Mutating a nanobody against Crenobacter acyloxyacyl hydrolase

The surface covered by this nanobody took in a helix near the target's N-terminus, several strands with their adjoining loops, and the C-terminal tail. The target was acyloxyacyl hydrolase from Crenobacter, possibly just one domain of it. All structures and binding effects described here were computed, and none was measured.

Target sequence: MGRIVTGVAVCVLAQAAWAVDAVGLSVGQVSRPHWQGELDDLRVALGWTLPWRWLDDDTGALVTRAELEAGRHDTETGRVWSVSALPVLHYRFKTVRAGWGPFVEAGLGLAWLSETVWAPGYDLSSRWQFASRLGVGYAFGAHELSAEARHFSNGGLKHPNPGADMFALRYRWLL

Starting nanobody: DVQLQASGGGSVQAGGSLRLSCVASQNLSLFPRVGWYRQVPGSQRERVALIHDDTEIYAGSVEGRFTISRDNAKNSIYLQMNNLKPEDSAVYYCRAANILDYWGQGTQVTVSS

Predicted structure:
């Protein structure tokens, strides 16, 4: 069991670099703890489409994706870097034009932060955070444009747990 | 391991049609990305058509003339090529991908003027 799981993980990581099927760029703001900054939430993402699908009918389909994402967050106390990994559920509505249509998506995964203090007296307490994302957007061919809400939380595993919120616009290119 | 068997290539006159087929040895529904690529000796392999989830993506040079499709029940990927031109001559490779990439062995398409 351990050899099989280890082998699958190593194969997945090695093949993931070879099978990247999407890239994304997000530009937005840190809205909590601080929302008065300019474009202070920047992210780049690599994506993979997973084989699991549900609700696949004339209305749309629920597909699974995985993303690795690196982020730069300018905060009141300085610049914070993040790396996150998120499984994502992506629901695409079908339209008369194949490959075009609105979508909604939700993701929940893990992130690592370079710093935990984002403002004076505002400490996320842990470099490891749960990362969540909600998004709505439109796909047109190989391109997706969306608006996103993103959240970091330590899940109450350390105190304090004030969290961080970001809102962004995202462009995603399907390769 | 997944094996893809491409077939349907051949020689046709310009303006003609061919239908390429690619049969997978495993359940094709496990592969969100399926596509056809082509390569002329001495050149880079280029993407001709791809189904990515529900999105069909075509190279500009073939849009309107080629149609990609998949039939998961038959574990098959197809490329219908209409109004063929001499510049479409190449070895055509099918591809199926999830986290891993798998390629067919190729099938030669030759279009004479």
């Amino acid at each position: 069991m351990g050899r099989i799981v280890t082998g699958v993980a190593v194969c997945v990581l090695a093949q993931a670099a070879w099978a990247v099927d999407a890239v994304g760029l997000s530009v937005g703001q840190v809205s909590r703890p601080h929302w008065q900054g300019e474009l202070d939430d920047l992210r780049v993402a690599l994506g993979w489409t997973l084989p699991w699908r549900w609700l696949d009918d004339d209305t749309g389909a629920l597909v699974t994706r995985a993303e690795l994402e690196a982020g730069r967050h300018d905060t009141e106390t300085g610049r914070v870097w993040s790396v996150s990994a998120l499984p994502v559920l992506h629901y695409r509505f079908k339209t008369v034009r194949a490959g075009w249509g609105p979508f909604v998506e939700a993701g929940l995964g893990l992130a690592w932060l370079s710093e935990t203090v984002w403002a004076p007296g505002y400490d996320l307490s842990s470099r490891w955070q749960f990362a969540s994302r909600l998004g709505v957007g439109y796909a047109f061919g190989a391109h997706e444009l969306s608006a996103e809400a993103r959240h970091f939380s330590n899940g109450g595993l350390k105190h304090p747990n004030p969290g961080a919120d970001m809102f962004a616009l995202r462009y995603r290119w399907l390769l | 391991d997944v094996q893809l068997q491409a077939s349907g290539g051949g020689s046709v006159q310009a303006g003609g049609s061919l239908r390429l087929s690619c049969v997978a040895s495993q359940n094709l529904s496990l592969f969100p990305r399926v596509g056809w690529y082509r390569q002329v000796p001495g050149s880079q392999r280029e993407r001709v058509a791809l189904i990515h989830d529900d999105t069909e993506i075509y190279a500009g040079s073939v849009e309107g003339r080629f149609t990609i499709s998949r039939d998961n029940a038959k574990n098959s990927i197809y490329l219908q090529m209409n109004n063929l031109k001499p510049e479409d001559s190449a070895v055509y490779y099918c591809r199926a991908a999830n986290i891993l990439d798998y390629w067919g062995q190729g099938t030669q398409v030759t279009v004479s003027s």

Numbering runs sequentially along each chain, with no antibody scheme. Mutations were always in the nanobody, and each mutant was built on and compared with the template, meaning the best design at that point.

1. L30Y, in CDR1, left predicted binding essentially unchanged. The leucine only grazed target P51, and the tyrosine did the same. The ring and hydroxyl found no new partner, which suggested a position at the rim of the interface. The template kept L30.

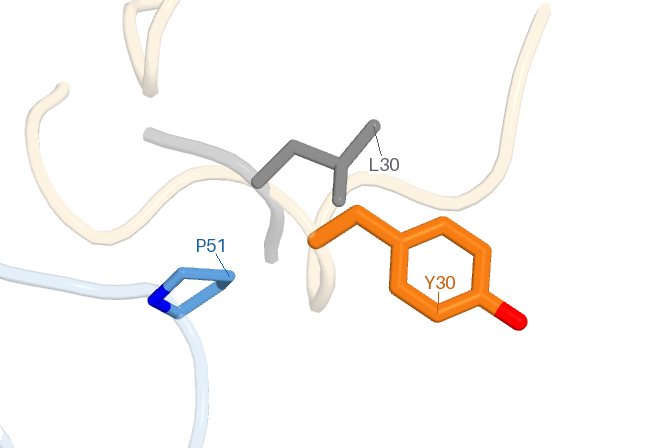
L30Y beside target P51, with the old side chain in gray, the new one in orange and target residues in blue. Only one of the repeated predictions is pictured each time, with dashes for its possible hydrogen bonds; the text counts only contacts that most of the models share.

2. D54S, in CDR2, was predicted to weaken binding. The aspartate had formed a salt bridge with target R53, and the serine mutant could not be placed reliably on the target. Serine is shorter and uncharged, so losing that charge pair was the likely cause. D54 stayed.

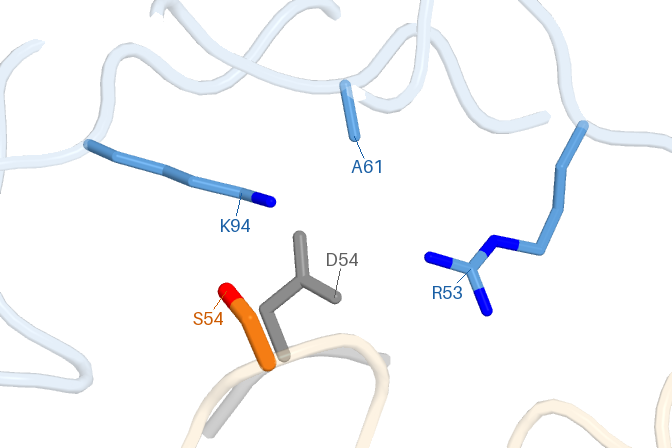
D54S with target R53, A61 and K94.

3. H52N, also in CDR2, gave a predicted gain. The histidine had hydrogen-bonded to target T49 and rested against target D21 and L174. Asparagine kept the hydrogen bond and lay against T49 and L174, while the pose shifted and nanobody I57 reached L174 too. A smaller polar group may have let the loop settle better against these strands. This mutant became the template.

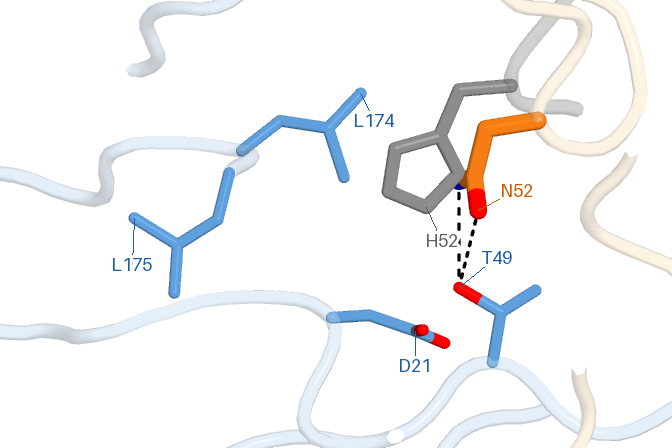
H52N among target D21, T49, L174 and L175.

4. With I99L, in CDR3, predicted affinity held about level. The isoleucine brushed target A19, whereas the leucine leaned on target W48. The two side chains match in size and are both hydrophobic, so one nonpolar contact seemed about as useful as the other. I99 was retained.

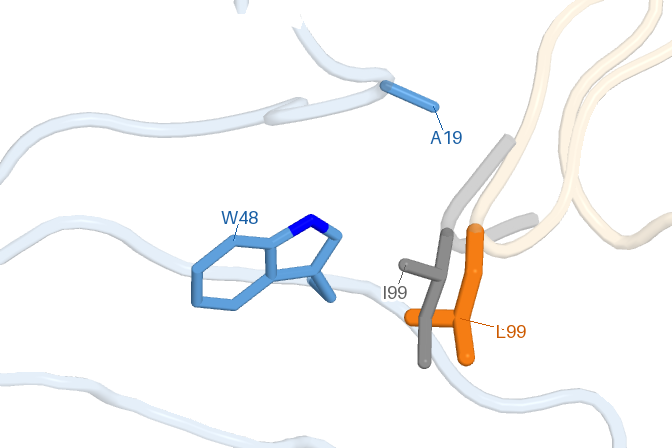
I99L with target A19 and W48.

5. N98D, in CDR3, was expected to reduce affinity sharply. The asparagine had made only light contact with target A19 and D21, yet the mutant had no dependable binding pose. Aspartate has nearly the same shape, but it cannot donate a side-chain hydrogen bond and it brings a negative charge. Repulsion from D21 was one plausible explanation. The mutation was dropped.

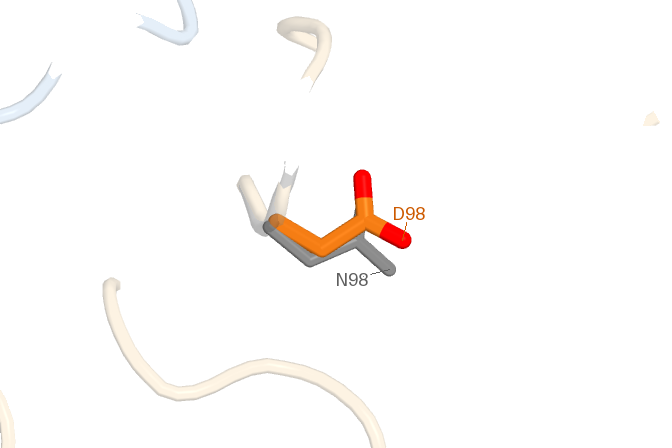
N98D laid onto the template's pose, with no target residue close enough to be drawn.

6. R95P, at the base of CDR3, caused a large predicted loss. The arginine only skimmed target W18, and with proline no trustworthy pose emerged. So faint a contact did not explain the result. The arginine may have helped to hold CDR3 in shape, or its charge may have mattered. R95 remained.

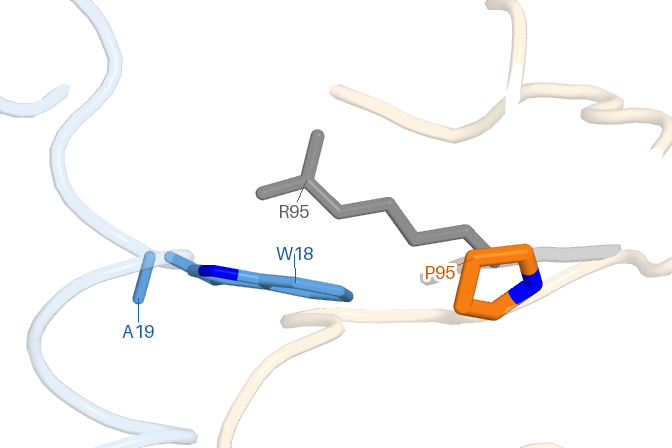
R95P laid onto the template's pose, next to target W18 and A19.

7. R33N, N52K, I99M and D101Y, made together across all three CDRs, greatly reduced predicted binding. In the template, R33 had a salt bridge to target D21 and a hydrogen bond to the backbone of target L175, and N52 bonded to target T49. I99 and D101 both grazed target A19, with D101 also near W18. The mutant's placement was too uncertain to show new contacts. Lysine may have fitted poorly in the site asparagine had occupied, but no single mutation could be blamed, and all four were discarded.

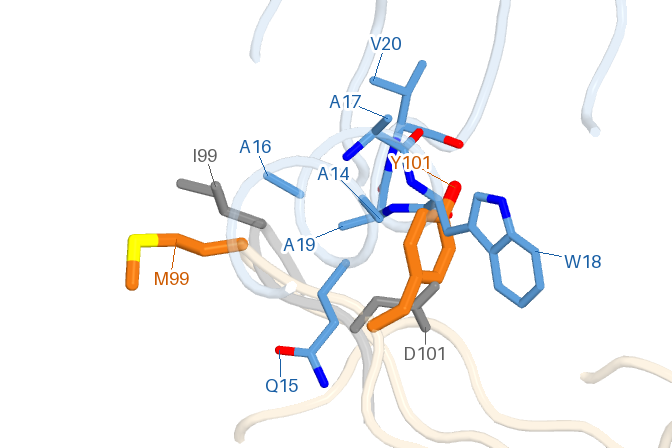
D101Y and I99M laid onto the template's pose, beside target A14 through V20.

8. N52Y made predicted affinity fall steeply. The asparagine had sat against target T49 and L174, hydrogen-bonding to the former, and the tyrosine mutant gave no convincing pose. Since asparagine had also outperformed histidine, the simplest reading was a tight site that suited a compact polar group better than a ring. N52 was kept.

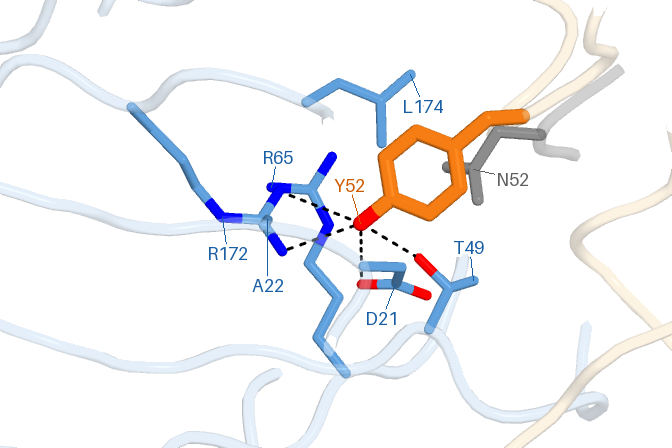
N52Y with target D21, A22, T49, R65, R172 and L174.

9. D101N, in CDR3, made no appreciable difference to predicted binding. The aspartate had lightly touched target W18 and A19. Asparagine donated a hydrogen bond to the W18 backbone and nestled against A19. The extra bond brought no clear benefit, perhaps because an exposed amide can bond to water about as well. The template still carried D101.

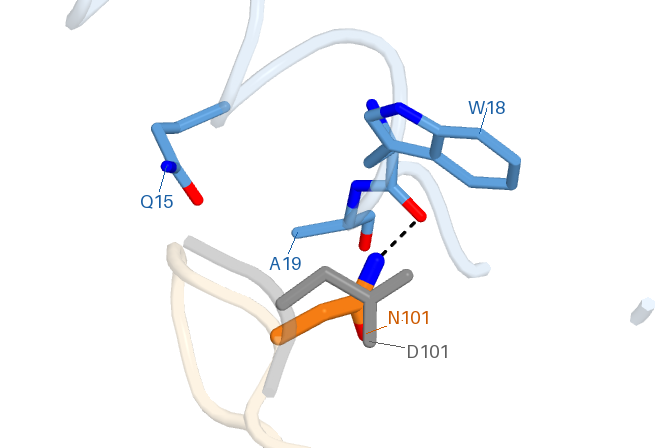
D101N near target Q15, W18 and A19.

10. After R33Q, in CDR1, predicted binding was unchanged. The arginine's salt bridge to target D21 and its hydrogen bond to the backbone of target L175 gave way to glancing contacts with both residues. Meanwhile nanobody N52 picked up a hydrogen bond to D21. Either that compensated, or the arginine had been contributing less than its contacts implied. The mutation was not adopted.

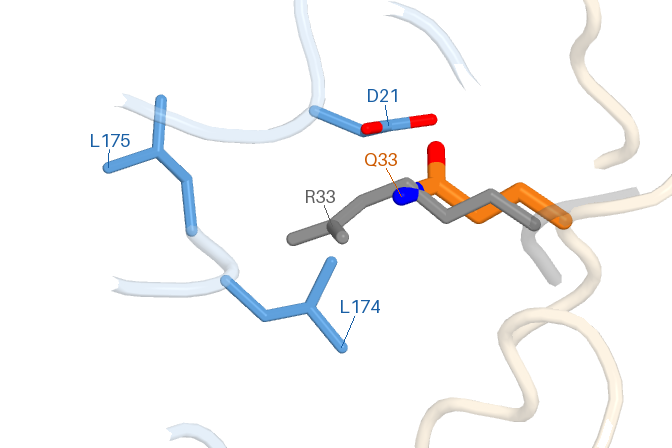
R33Q with target D21, L174 and L175.

11. R95M was predicted to weaken binding severely. The arginine's slight contact with target W18 gave way to a complex that could not be modelled with confidence. Methionine preserves much of arginine's length and, unlike proline, leaves the backbone unconstrained. That pointed toward the charged, hydrogen-bonding guanidinium group as the missing feature. The arginine stayed.

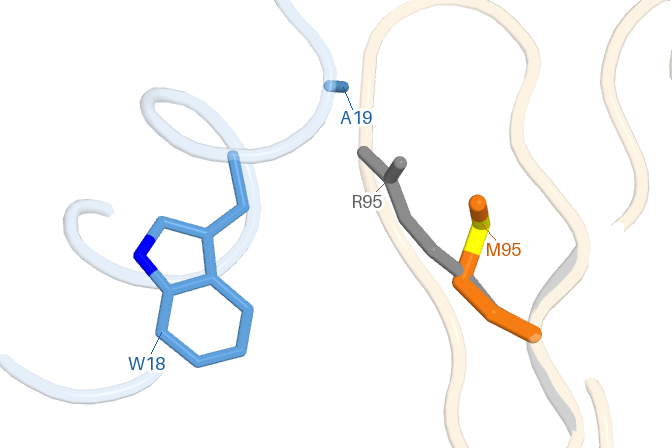
R95M laid onto the template's pose, alongside target W18 and A19.

12. R95T also produced a large predicted loss, and again no reliable pose was found. Threonine is polar and comfortable in a strand, but it is short and neutral. Three very different replacements had now fared alike, suggesting a need for arginine's reach and charge that its marginal contact with target W18 did not reveal. The template was left as it was.

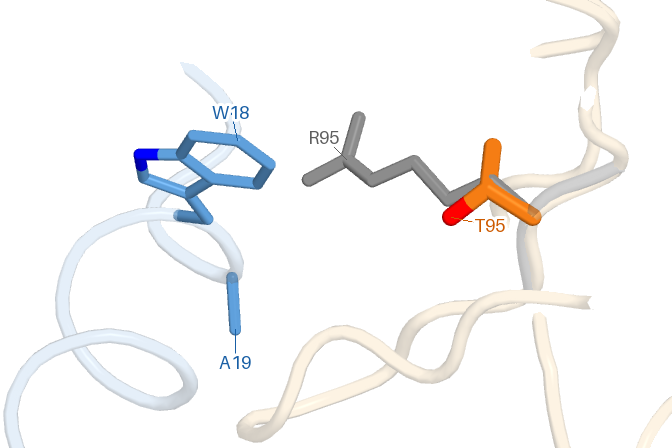
R95T laid onto the template's pose, with target W18 and A19.

13. R33V was expected to enhance affinity substantially. It gave up the salt bridge to target D21 and the hydrogen bond to the L175 backbone, leaving a valine in light contact with target D21 and T49. These contacts alone did not account for the gain. Glutamine had also removed the charge without helping, so the advantage may have come from a short, rigid, nonpolar side chain that was easier to accommodate than a long polar one. V33 entered the template.

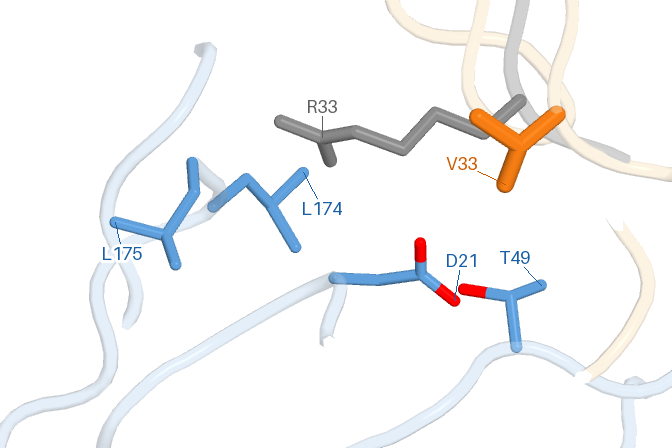
R33V among target D21, T49, L174 and L175.

14. Combining E56I and I57L in CDR2 with L100F and D101A in CDR3 improved predicted binding. Position 56 had no stable contact with the target before or after. L57 stayed against target A142 but lost the isoleucine's contact with L174, and nanobody T55 came away from target G141. On the helix, F100 lay against target W18 where the leucine had merely brushed A19, and A101 touched A19 more lightly than the aspartate had. Aromatic packing and the removal of acidic groups could each have helped, but this mutant could not separate them. All four were carried forward.

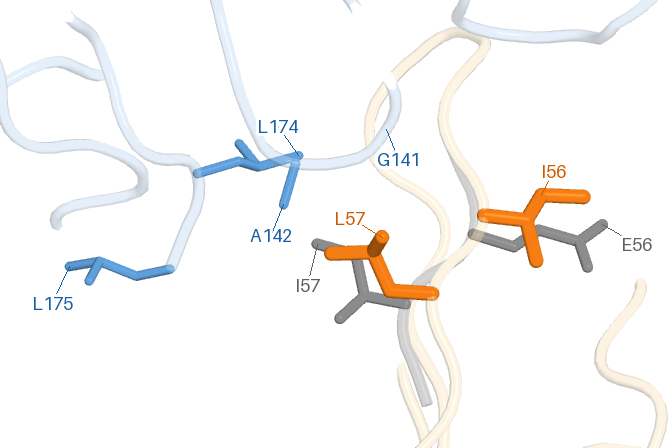
I57L and E56I with target G141, A142, L174 and L175.

15. With D53N, in CDR2, predicted affinity rose. The salt bridge to target R53 became a hydrogen bond, and packing against target V63 persisted. Elsewhere, nanobody R95 gained a hydrogen bond to the backbone of target W18, while nanobody I99 lost a main-chain hydrogen bond with target A19. A neutral amide may have been easier to bury beside the valine, especially with nanobody D54 available to balance the arginine's charge. This became the new template.

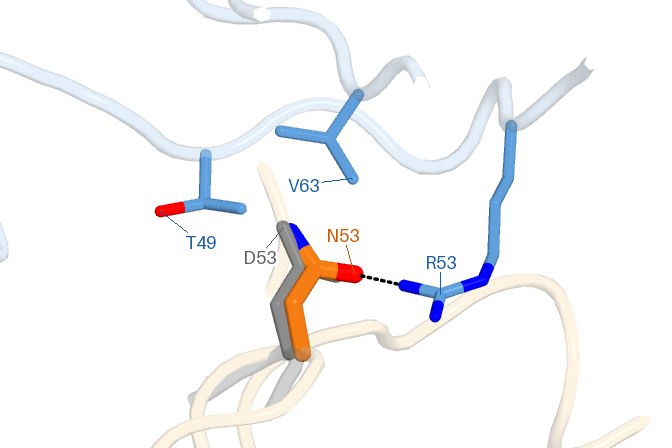
D53N with target T49, R53 and V63.

16. A101D, which restored the original CDR3 residue, reduced predicted binding. Both side chains rested against target A19, but the mutant lost the hydrogen bonds from nanobody T55 to target R92 and from nanobody R95 to the W18 backbone. This supported a share for D101A in the gain of mutant 14. Because asparagine had earlier done no better than aspartate, alanine's small, nonpolar character probably mattered more than charge alone. A101 was retained.

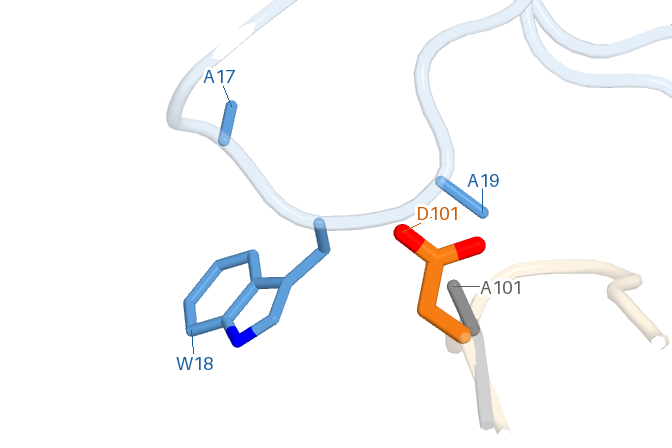
A101D beside target A17, W18 and A19.

The best design overall was mutant 15, carrying R33V, H52N, D53N, E56I, I57L, L100F and D101A. Its predicted binding was much stronger than that of the starting nanobody, and its interface was modelled with confidence.

Final nanobody: DVQLQASGGGSVQAGGSLRLSCVASQNLSLFPVVGWYRQVPGSQRERVALINNDTILYAGSVEGRFTISRDNAKNSIYLQMNNLKPEDSAVYYCRAANIFAYWGQGTQVTVSS

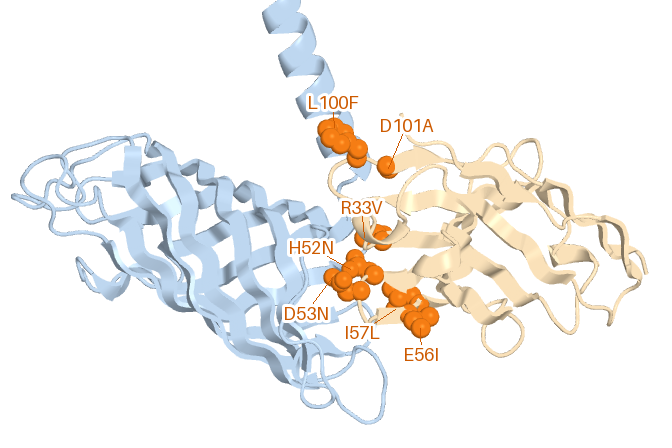
The whole final complex, with the target in pale blue, the nanobody in pale orange and the side chains that differ from the start as orange spheres.

Along the target's helix, the predictions favored a mostly nonpolar CDR3. In the final model, I99 lay against target A16 and L50, F100 against Q15, and A101 against A19. Leucine served about equally at 99, while position 101 did better small and nonpolar. R95, bonded to the target's W18 backbone, and the neutral N98 were both worth preserving.

On the strands and loops, the predictions favored compact side chains: valine at 33 against target T49, asparagine at 52 bonding to T49 beside L174, and asparagine at 53 between target V63 and R53. Position 54 preferred an acid to pair with that arginine. The remaining support came from nanobody P32 against target T49 to P51, framework R47 bonding to the target's L175 backbone, T55 bonding to target R92, and L57 against target G141, A142 and L174, though none of these was tested alone.

The changes to avoid, as far as the predictions went, were a bulky ring at 52, an acid at 98 or 101, loss of the acid at 54, and replacement of R95.